# Shaping an antibody against a Streptomyces ArsR regulator

The target is an ArsR family transcriptional regulator from Streptomyces, or possibly one domain of it. The site spans helices and loops, with a hydrophobic patch alongside arginines and glutamates.

Target sequence: MTTLRDRRVYRHAVLRCLYGAMERNRPEVSGTALREQLGLPDDDLGAACTYLVDEGLIMVDWTSHGTPATASLTHEGIRVMEGEEESDEAGPQG

Starting antibody Fv: VH: QVQLVQSGAEVKKPGSSVKVSCKASGGDEIDLLAHWVRQAPGQGLEWIGRIALLPGKTNYNQKFKGRATITADKSTSTAYMELSSLRSEDTAVYYCARDSYSLYSLSIYWGQGTLVTVSS VL: QIQLTQSPSSLSASVGDRVTITCSASSSIEFVYWYQQKPGKAPKAWIYYASRLESGVPSRFSGSGSGTDYTLTISSLQPEDFATYYCQQSDSSPWTFGGGTKVEIK

The two are predicted to dock like this:
Amino acid sequence: MTTLRDRRVYRHAVLRCLYGAMERNRPEVSGTALREQLGLPDDDLGAACTYLVDEGLIMVDWTSHGTPATASLTHEGIRVMEGEEESDEAGPQG
Amino acid sequence: QVQLVQSGAEVKKPGSSVKVSCKASGGDEIDLLAHWVRQAPGQGLEWIGRIALLPGKTNYNQKFKGRATITADKSTSTAYMELSSLRSEDTAVYYCARDSYSLYSLSIYWGQGTLVTVSS
Amino acid sequence: QIQLTQSPSSLSASVGDRVTITCSASSSIEFVYWYQQKPGKAPKAWIYYASRLESGVPSRFSGSGSGTDYTLTISSLQPEDFATYYCQQSDSSPWTFGGGTKVEIK
Repeated sequence: MTTLRDRRVYRHAVLRCLYGAMERNRPEVSGTALREQLGLPDDDLGAACTYLVDEGLIMVDWTSHGTPATASLTHEGIRVMEGEEESDEAGPQG
Repeated sequence: QVQLVQSGAEVKKPGSSVKVSCKASGGDEIDLLAHWVRQAPGQGLEWIGRIALLPGKTNYNQKFKGRATITADKSTSTAYMELSSLRSEDTAVYYCARDSYSLYSLSIYWGQGTLVTVSS
Repeated sequence: QIQLTQSPSSLSASVGDRVTITCSASSSIEFVYWYQQKPGKAPKAWIYYASRLESGVPSRFSGSGSGTDYTLTISSLQPEDFATYYCQQSDSSPWTFGGGTKVEIK
């Protein structure tokens, strides 16, 4: 059973992946790319993305199997990730 | 912080097999991917393959498919790579590397390396 | 499979110099990593997602790029930056590395 702490880590990993891709002018990331980068089981990836959609932080085009076909940050997701970057002053300086 | 400790150096004859281990300890990061990479003397880095630790799914460099087997034991936090039908060209330092995640960081940690020498 | 070509294969520079290392991919990629390796040691993760510095990496290092062309830049070379740097793509299997760039200090 995936713990609540683990689920928070998975959600944040998705956000960081999407934010990194957006910085390289790739606003959408395929579900295949997310699986390649993260190695999450489909159920955990789907649950993380569902949570983030419900929070208004990402948009997802879903497969018929409840996994993301593509995902991208919303404006609010971008704002959250920019705010996190600004407040991270632990060494090294980010 | 996660620390990766690999099994010790090995000397093998051509045609034999070697199995290298990589144990993760410490830290509270979640390891998602375990990779195996080798480096022949004076050469660059060559990816052998990986295992996605949660689903147990493996991917191999085609160069090693049929000879390399990557496994993991979740109960001991240990990943393994077995290379069969060894040749002198397989002499290299074999590294494990793991993608580790926490709420605040993503890091790729490398083990210390395992020298495998294949000679008659 | 995606080939990564690093340039130059080696370079020699003075303390304080600006150093740029390039990594060219045979097809478009988005997930690029950089590693630093000192003689006799394992590689260390240095830059992830093309531009994000790993913890502990000095701010004189930066990464940039998109598509097929990526760079690692050291704005003011220091003696401890003597190492070999590798780029690596994780867009598809097999994951591949560039041939490395050895940085030597005059």

Antibody residues carry H: (heavy chain) or L: (light chain), while target residues have no prefix. Numbering is sequential along each chain. All structures and binding outcomes here are computed estimates, not measurements. Each design is built from and compared with the best so far, called the reference.

## 1. Light-chain framework

Is predicted binding up, down or flat after changing L:tyrosine 48 to arginine? Down. L:Tyr48 hydrogen bonds to Arg16, so the substitution may set two positive charges against each other. The variant cannot be placed reliably on the target, leaving that explanation tentative.

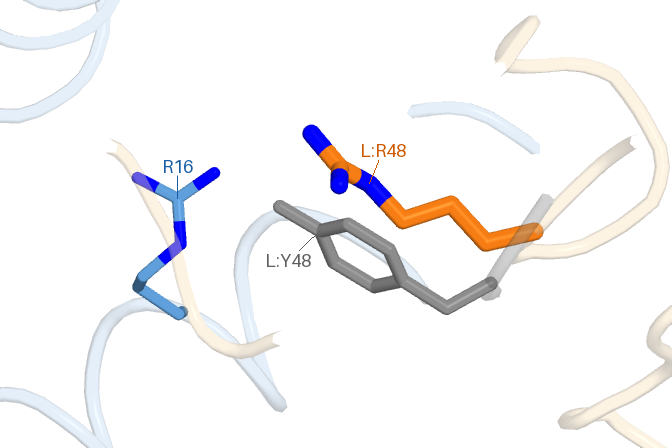
L:tyrosine 48 to arginine beside Arg16, with the old side chain gray, the new one orange and target residues blue. The close-ups each come from a single predicted structure, whose polar contacts are dashed; the text counts only contacts that most of the models share.

## 2. A charge reversal in CDR-H3

Is H:aspartate 99 to arginine likely to harm binding? No, it is likely neutral. The aspartate grazes Gln37, whereas arginine hydrogen bonds to its backbone. Losses at Glu36 and Gly39 may offset the gain, and the reference stays.

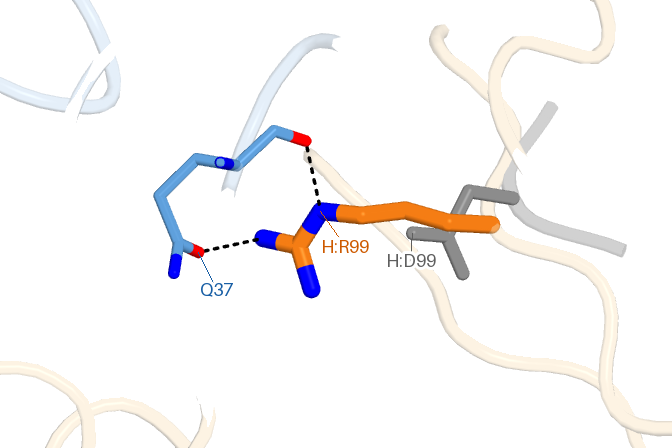
H:aspartate 99 to arginine, with Gln37.

## 3. Three loops together

Is it neutral for binding to combine H:glutamate 29 to aspartate, H:tyrosine 104 to threonine and L:glutamate 30 to alanine? No, the predicted benefit is large, and this becomes the reference.

Before and after, H:29 makes no lasting contact and H:104 only brushes Arg16. L:Ala30 gives up a salt bridge to Arg26 and a backbone hydrogen bond to Arg24, and rests against both arginines. A small side chain may suit their hydrocarbon stems, but no single substitution can take the credit.

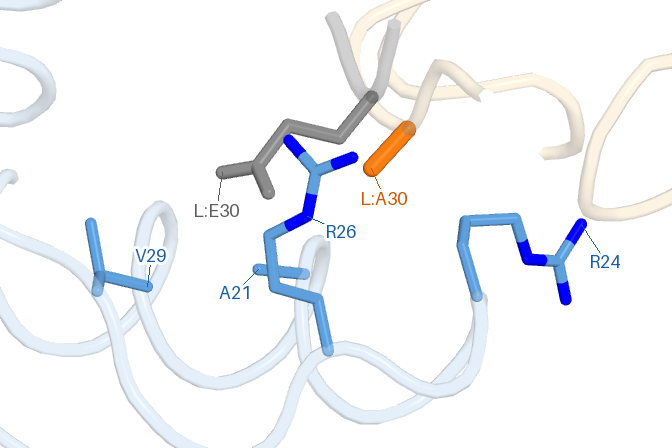
L:glutamate 30 to alanine, with Ala21, Arg24, Arg26 and Val29.

## 4. Lysine in CDR-L3

Any binding penalty from L:serine 93 to lysine? None is predicted, and no bonus either, so serine stays. Both residues only skim Glu36, despite lysine's complementary charge. H:Arg50 loses its salt bridge to that glutamate without evident cost.

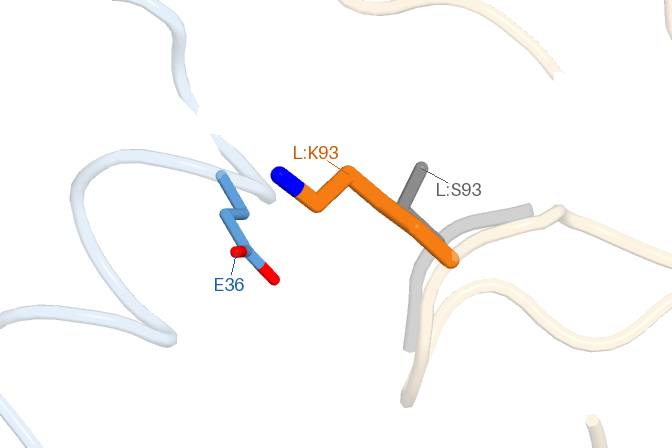
L:serine 93 to lysine, near Glu36.

## 5. Substitutions across both chains

Does predicted binding go up, down or stay flat with H:tyrosine 101 to phenylalanine, L:isoleucine 29 to histidine and L:arginine 52 to asparagine? Sharply down.

In the reference, H:Tyr101 lies against Ala13 and Leu38 and hydrogen bonds to the Gln37 backbone. L:Ile29 grazes Arg26, and L:Arg52 forms salt bridges with Glu23 and Glu85. The substitutions remove a hydroxyl and a charge, but without a dependable structure for the new complex, the cause is unresolved.

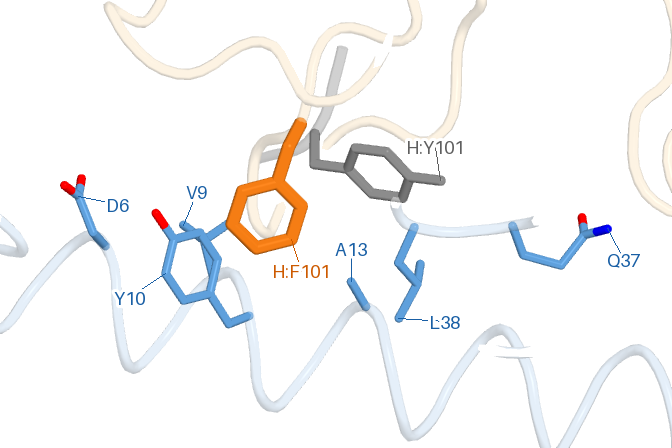
H:tyrosine 101 to phenylalanine, overlaid on the reference pose near Ala13, Gln37 and Leu38.

## 6. Tyrosine in CDR-L3

Is L:serine 93 to tyrosine likely to hurt binding? Yes, it is likely very harmful. Serine hardly reaches Glu36, while tyrosine presses against it and hydrogen bonds to its backbone. H:Arg50 loses those same interactions, suggesting that the ring displaces a useful neighbor.

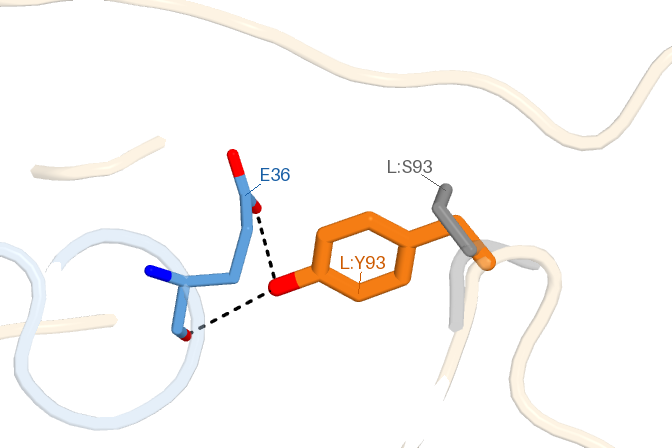
L:serine 93 to tyrosine, near Glu36.

## 7. A pair in CDR-L2

Is L:tyrosine 49 to tryptophan with L:arginine 52 to aspartate neutral for binding? No, it is predicted to be strongly detrimental.

Tryptophan keeps the contacts with Arg16, Cys17 and Gly20 and adds Arg24. L:Asp52, however, replaces the salt bridges to Glu23 and Glu85 with a negative charge close to Glu23. Repulsion is a plausible cause, though the larger ring may contribute.

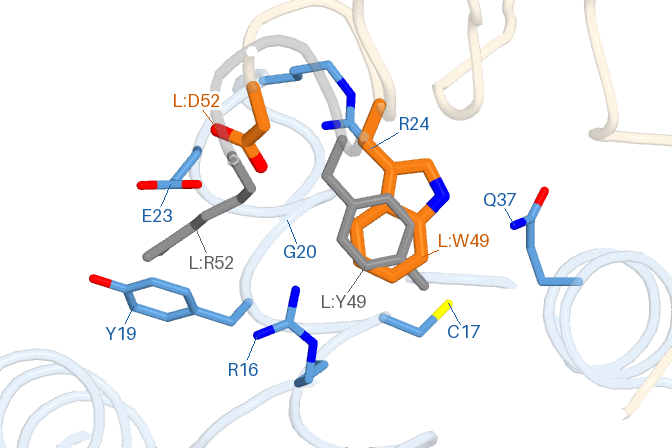
L:tyrosine 49 to tryptophan and L:arginine 52 to aspartate, with Arg16, Cys17, Glu23 and Arg24.

## 8. A heavy-chain trio

Any binding penalty from H:arginine 50 to tryptophan, H:leucine 54 to threonine and H:serine 105 to threonine? Yes, a penalty is predicted.

H:Trp50 only brushes Arg35 and Glu36, losing arginine's salt bridge, hydrogen bond and packing with Glu36. H:Thr54 still meets Pro41, and H:Thr105 turns a faint contact with Arg16 into a backbone hydrogen bond. Either the looser hold on Glu36 or the smaller residue at H:54 could be responsible.

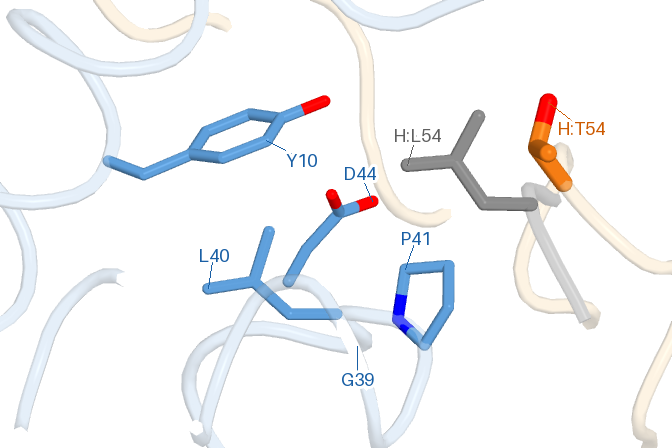
H:leucine 54 to threonine, with Tyr10, Pro41 and their neighbors.

## 9. Serine and glycine in the light chain

Up, down or flat for predicted binding after L:alanine 50 to serine and L:aspartate 91 to glycine? Far down. In the reference, L:Ala50 sits against Arg24 and L:Asp91 forms a salt bridge with Arg26. Glycine cannot supply that charge, which may matter, but the variant's placement is uncertain and the two effects cannot be separated.

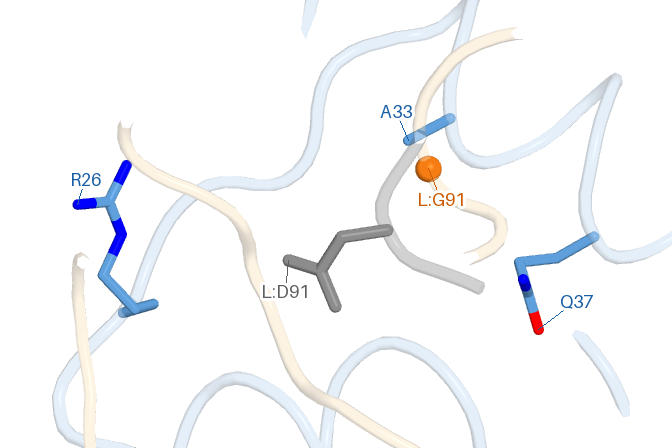
L:aspartate 91 to glycine, with Arg26, Ala33 and Gln37.

## 10. Leucine in CDR-H2

Is H:alanine 52 to leucine likely to harm binding? Yes, the expected harm is large. Alanine fits against Gly39, where the absence of a side chain allows a close approach. Leucine probably lacks room, although no trustworthy bound arrangement emerges to show a clash.

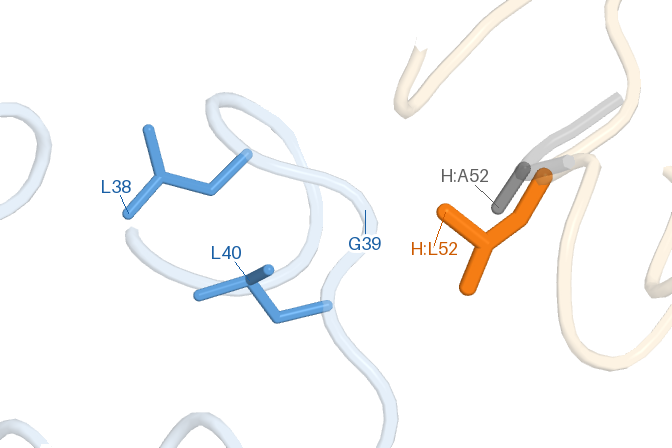
H:alanine 52 to leucine, overlaid on the reference pose near Leu38, Gly39 and Leu40.

## 11. Tyrosine in CDR-L2

Is L:arginine 52 to tyrosine neutral as far as binding goes? Yes, it is predicted to be neutral, and the reference stays. A hydrogen bond to Glu23 replaces the salt bridges to Glu23 and Glu85, suggesting that positive charge is optional here.

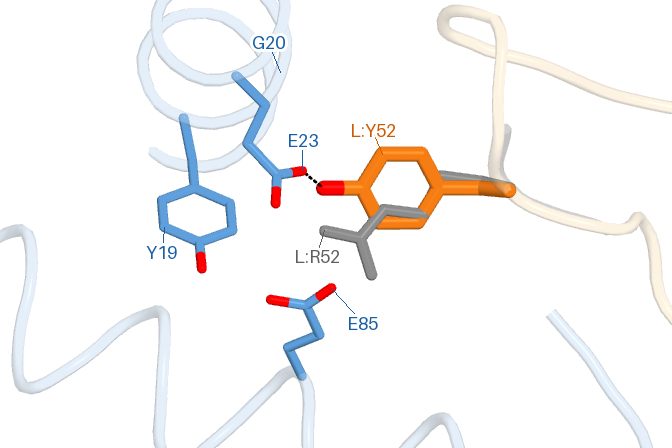
L:arginine 52 to tyrosine, with Tyr19, Gly20, Glu23 and Glu85.

## 12. Resizing light-chain residues

Any binding penalty from L:isoleucine 29 to valine, L:alanine 30 to isoleucine and L:alanine 50 to glycine? Yes, the prediction worsens.

L:Val29 loses a marginal contact with Arg26, L:Ile30 adds Ala21 to its contacts with Arg24 and Arg26, and L:Gly50 lets go of Arg24. Extra bulk at L:30 or the missing methyl at L:50 might explain the result.

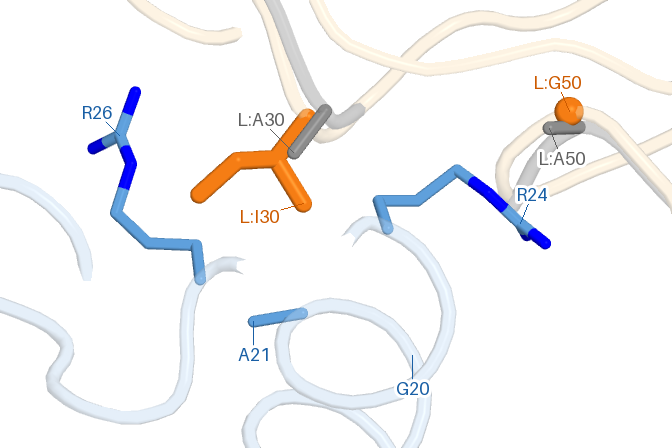
L:alanine 30 to isoleucine and L:alanine 50 to glycine, with Gly20, Ala21, Arg24 and Arg26.

## 13. Aspartate in CDR-H2

Is predicted binding up, down or flat after H:proline 55 to aspartate? Up, and this design becomes the reference. Both residues lean on Pro41, so the contacts do not explain the gain. Removing proline's backbone constraint may help the loop settle.

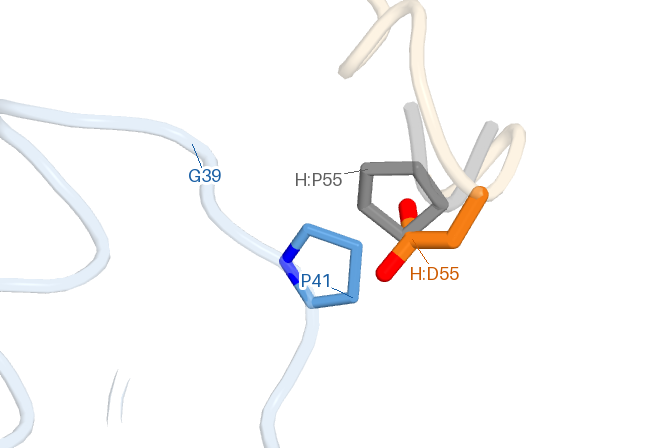
H:proline 55 to aspartate, with Gly39 and Pro41.

## 14. CDR-L2 and CDR-L3 together

Are L:arginine 52 to isoleucine and L:tryptophan 95 to tyrosine likely to harm binding? No, the pair is likely beneficial, and both carry forward.

L:Ile52 gives up Tyr19 and the salt bridges to Glu23 and Glu85, and merely grazes Arg16. L:Tyr95 hydrogen bonds to Glu36, which tryptophan scarcely touches in the reference. That bond may help, even as H:Arg50 and H:Tyr101 lose bonds to the target backbone, but neither substitution is tested alone.

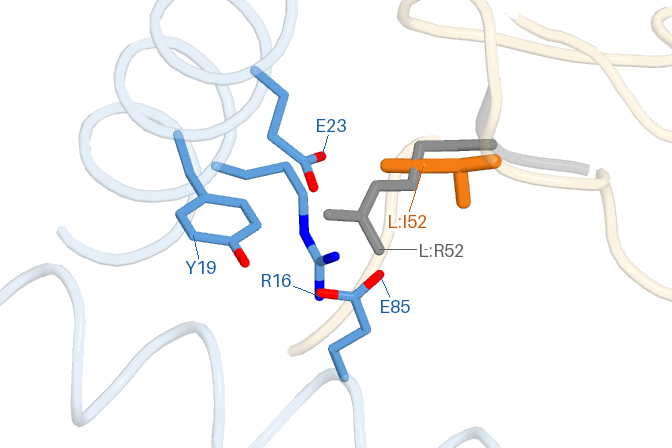
L:arginine 52 to isoleucine, with Arg16, Tyr19, Glu23 and Glu85.

## 15. Tryptophan in CDR-H1

Is H:leucine 32 to tryptophan neutral for binding? No, it is predicted to be highly detrimental. Leucine nestles against Leu38 and Leu40. Tryptophan is also hydrophobic but may be too bulky, and the variant yields no reliable model of the complex.

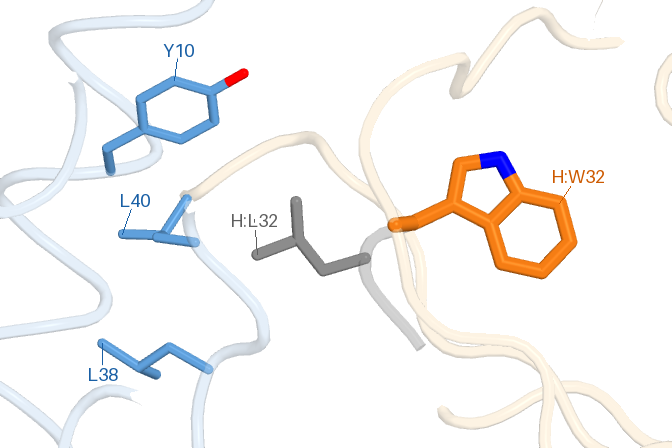
H:leucine 32 to tryptophan, overlaid on the reference pose near Tyr10, Leu38 and Leu40.

## 16. Hydrophobic swaps in both chains

Any binding penalty from H:leucine 54 to valine with L:alanine 30 to phenylalanine? Yes, a penalty is expected.

Valine keeps the contacts with Tyr10 and Pro41. Phenylalanine retains Arg24 and Arg26, adding Ala21 and a backbone hydrogen bond to Arg24. Elsewhere, H:Ile30 loses Tyr10, H:Leu32 trades Leu40 for Tyr10, and H:Leu103 loses Arg8, so the pair may disturb the wider fit.

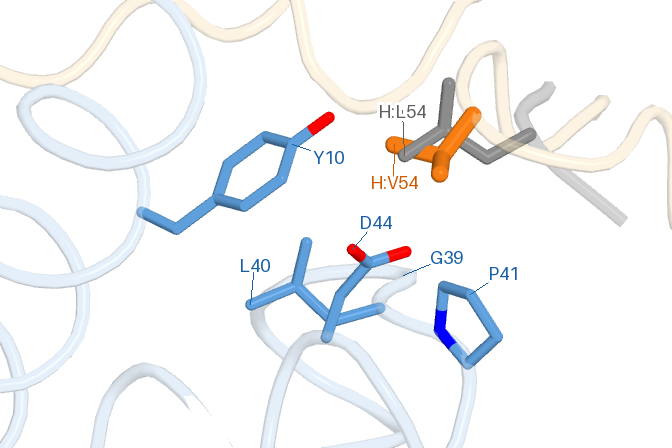
H:leucine 54 to valine, with Tyr10, Pro41 and their neighbors.

## What this target wants

Design 14 is the best overall, with predicted binding far better than the start. It combines H:Asp29, H:Asp55, H:Thr104, L:Ala30, L:Ile52 and L:Tyr95.

Its sequence: VH: QVQLVQSGAEVKKPGSSVKVSCKASGGDDIDLLAHWVRQAPGQGLEWIGRIALLDGKTNYNQKFKGRATITADKSTSTAYMELSSLRSEDTAVYYCARDSYSLTSLSIYWGQGTLVTVSS VL: QIQLTQSPSSLSASVGDRVTITCSASSSIAFVYWYQQKPGKAPKAWIYYASILESGVPSRFSGSGSGTDYTLTISSLQPEDFATYYCQQSDSSPYTFGGGTKVEIK

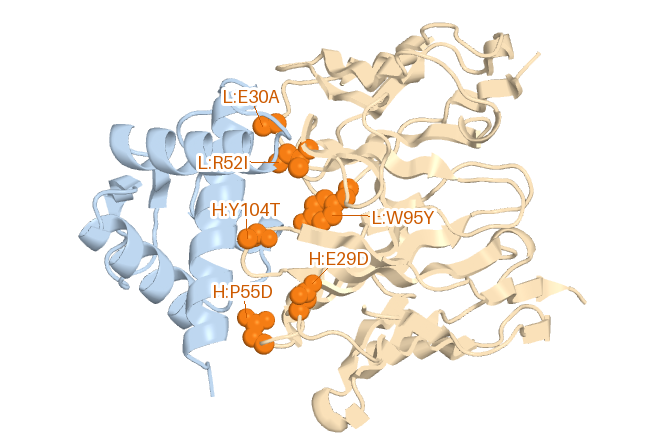
The final complex, with the target pale blue, the antibody pale orange and side chains that differ from the start as orange spheres.

The predictions favor medium-sized hydrophobic residues over the target's nonpolar patch: H:Ile30 on Val9 and Tyr10, H:Leu32 and H:Leu33 around Leu38, H:Leu54 on Tyr10 and Pro41, and H:Leu103 on Val9. Aromatic rings extend the packing, with H:Tyr101 on Ala13 and Leu38, and L:Phe31 and L:Tyr49 on Cys17. Alanine suits H:52 against Gly39 and, judging only from combined substitutions, L:30 and L:50 against Arg24.

The favored polar partners are H:Arg50, H:Asn59 and L:Tyr95 for Glu36, L:Ser90 for Gln37, and L:Asp91 for Arg26. Aspartate is preferred to proline at H:55, and L:52 can do without its salt bridges.

The predictions argue against extra bulk at H:32 or H:52, tyrosine at L:93, arginine at L:48 and, less certainly, negative charge at L:52. A new contact can come at the expense of existing ones, so judge each substitution across the whole interface.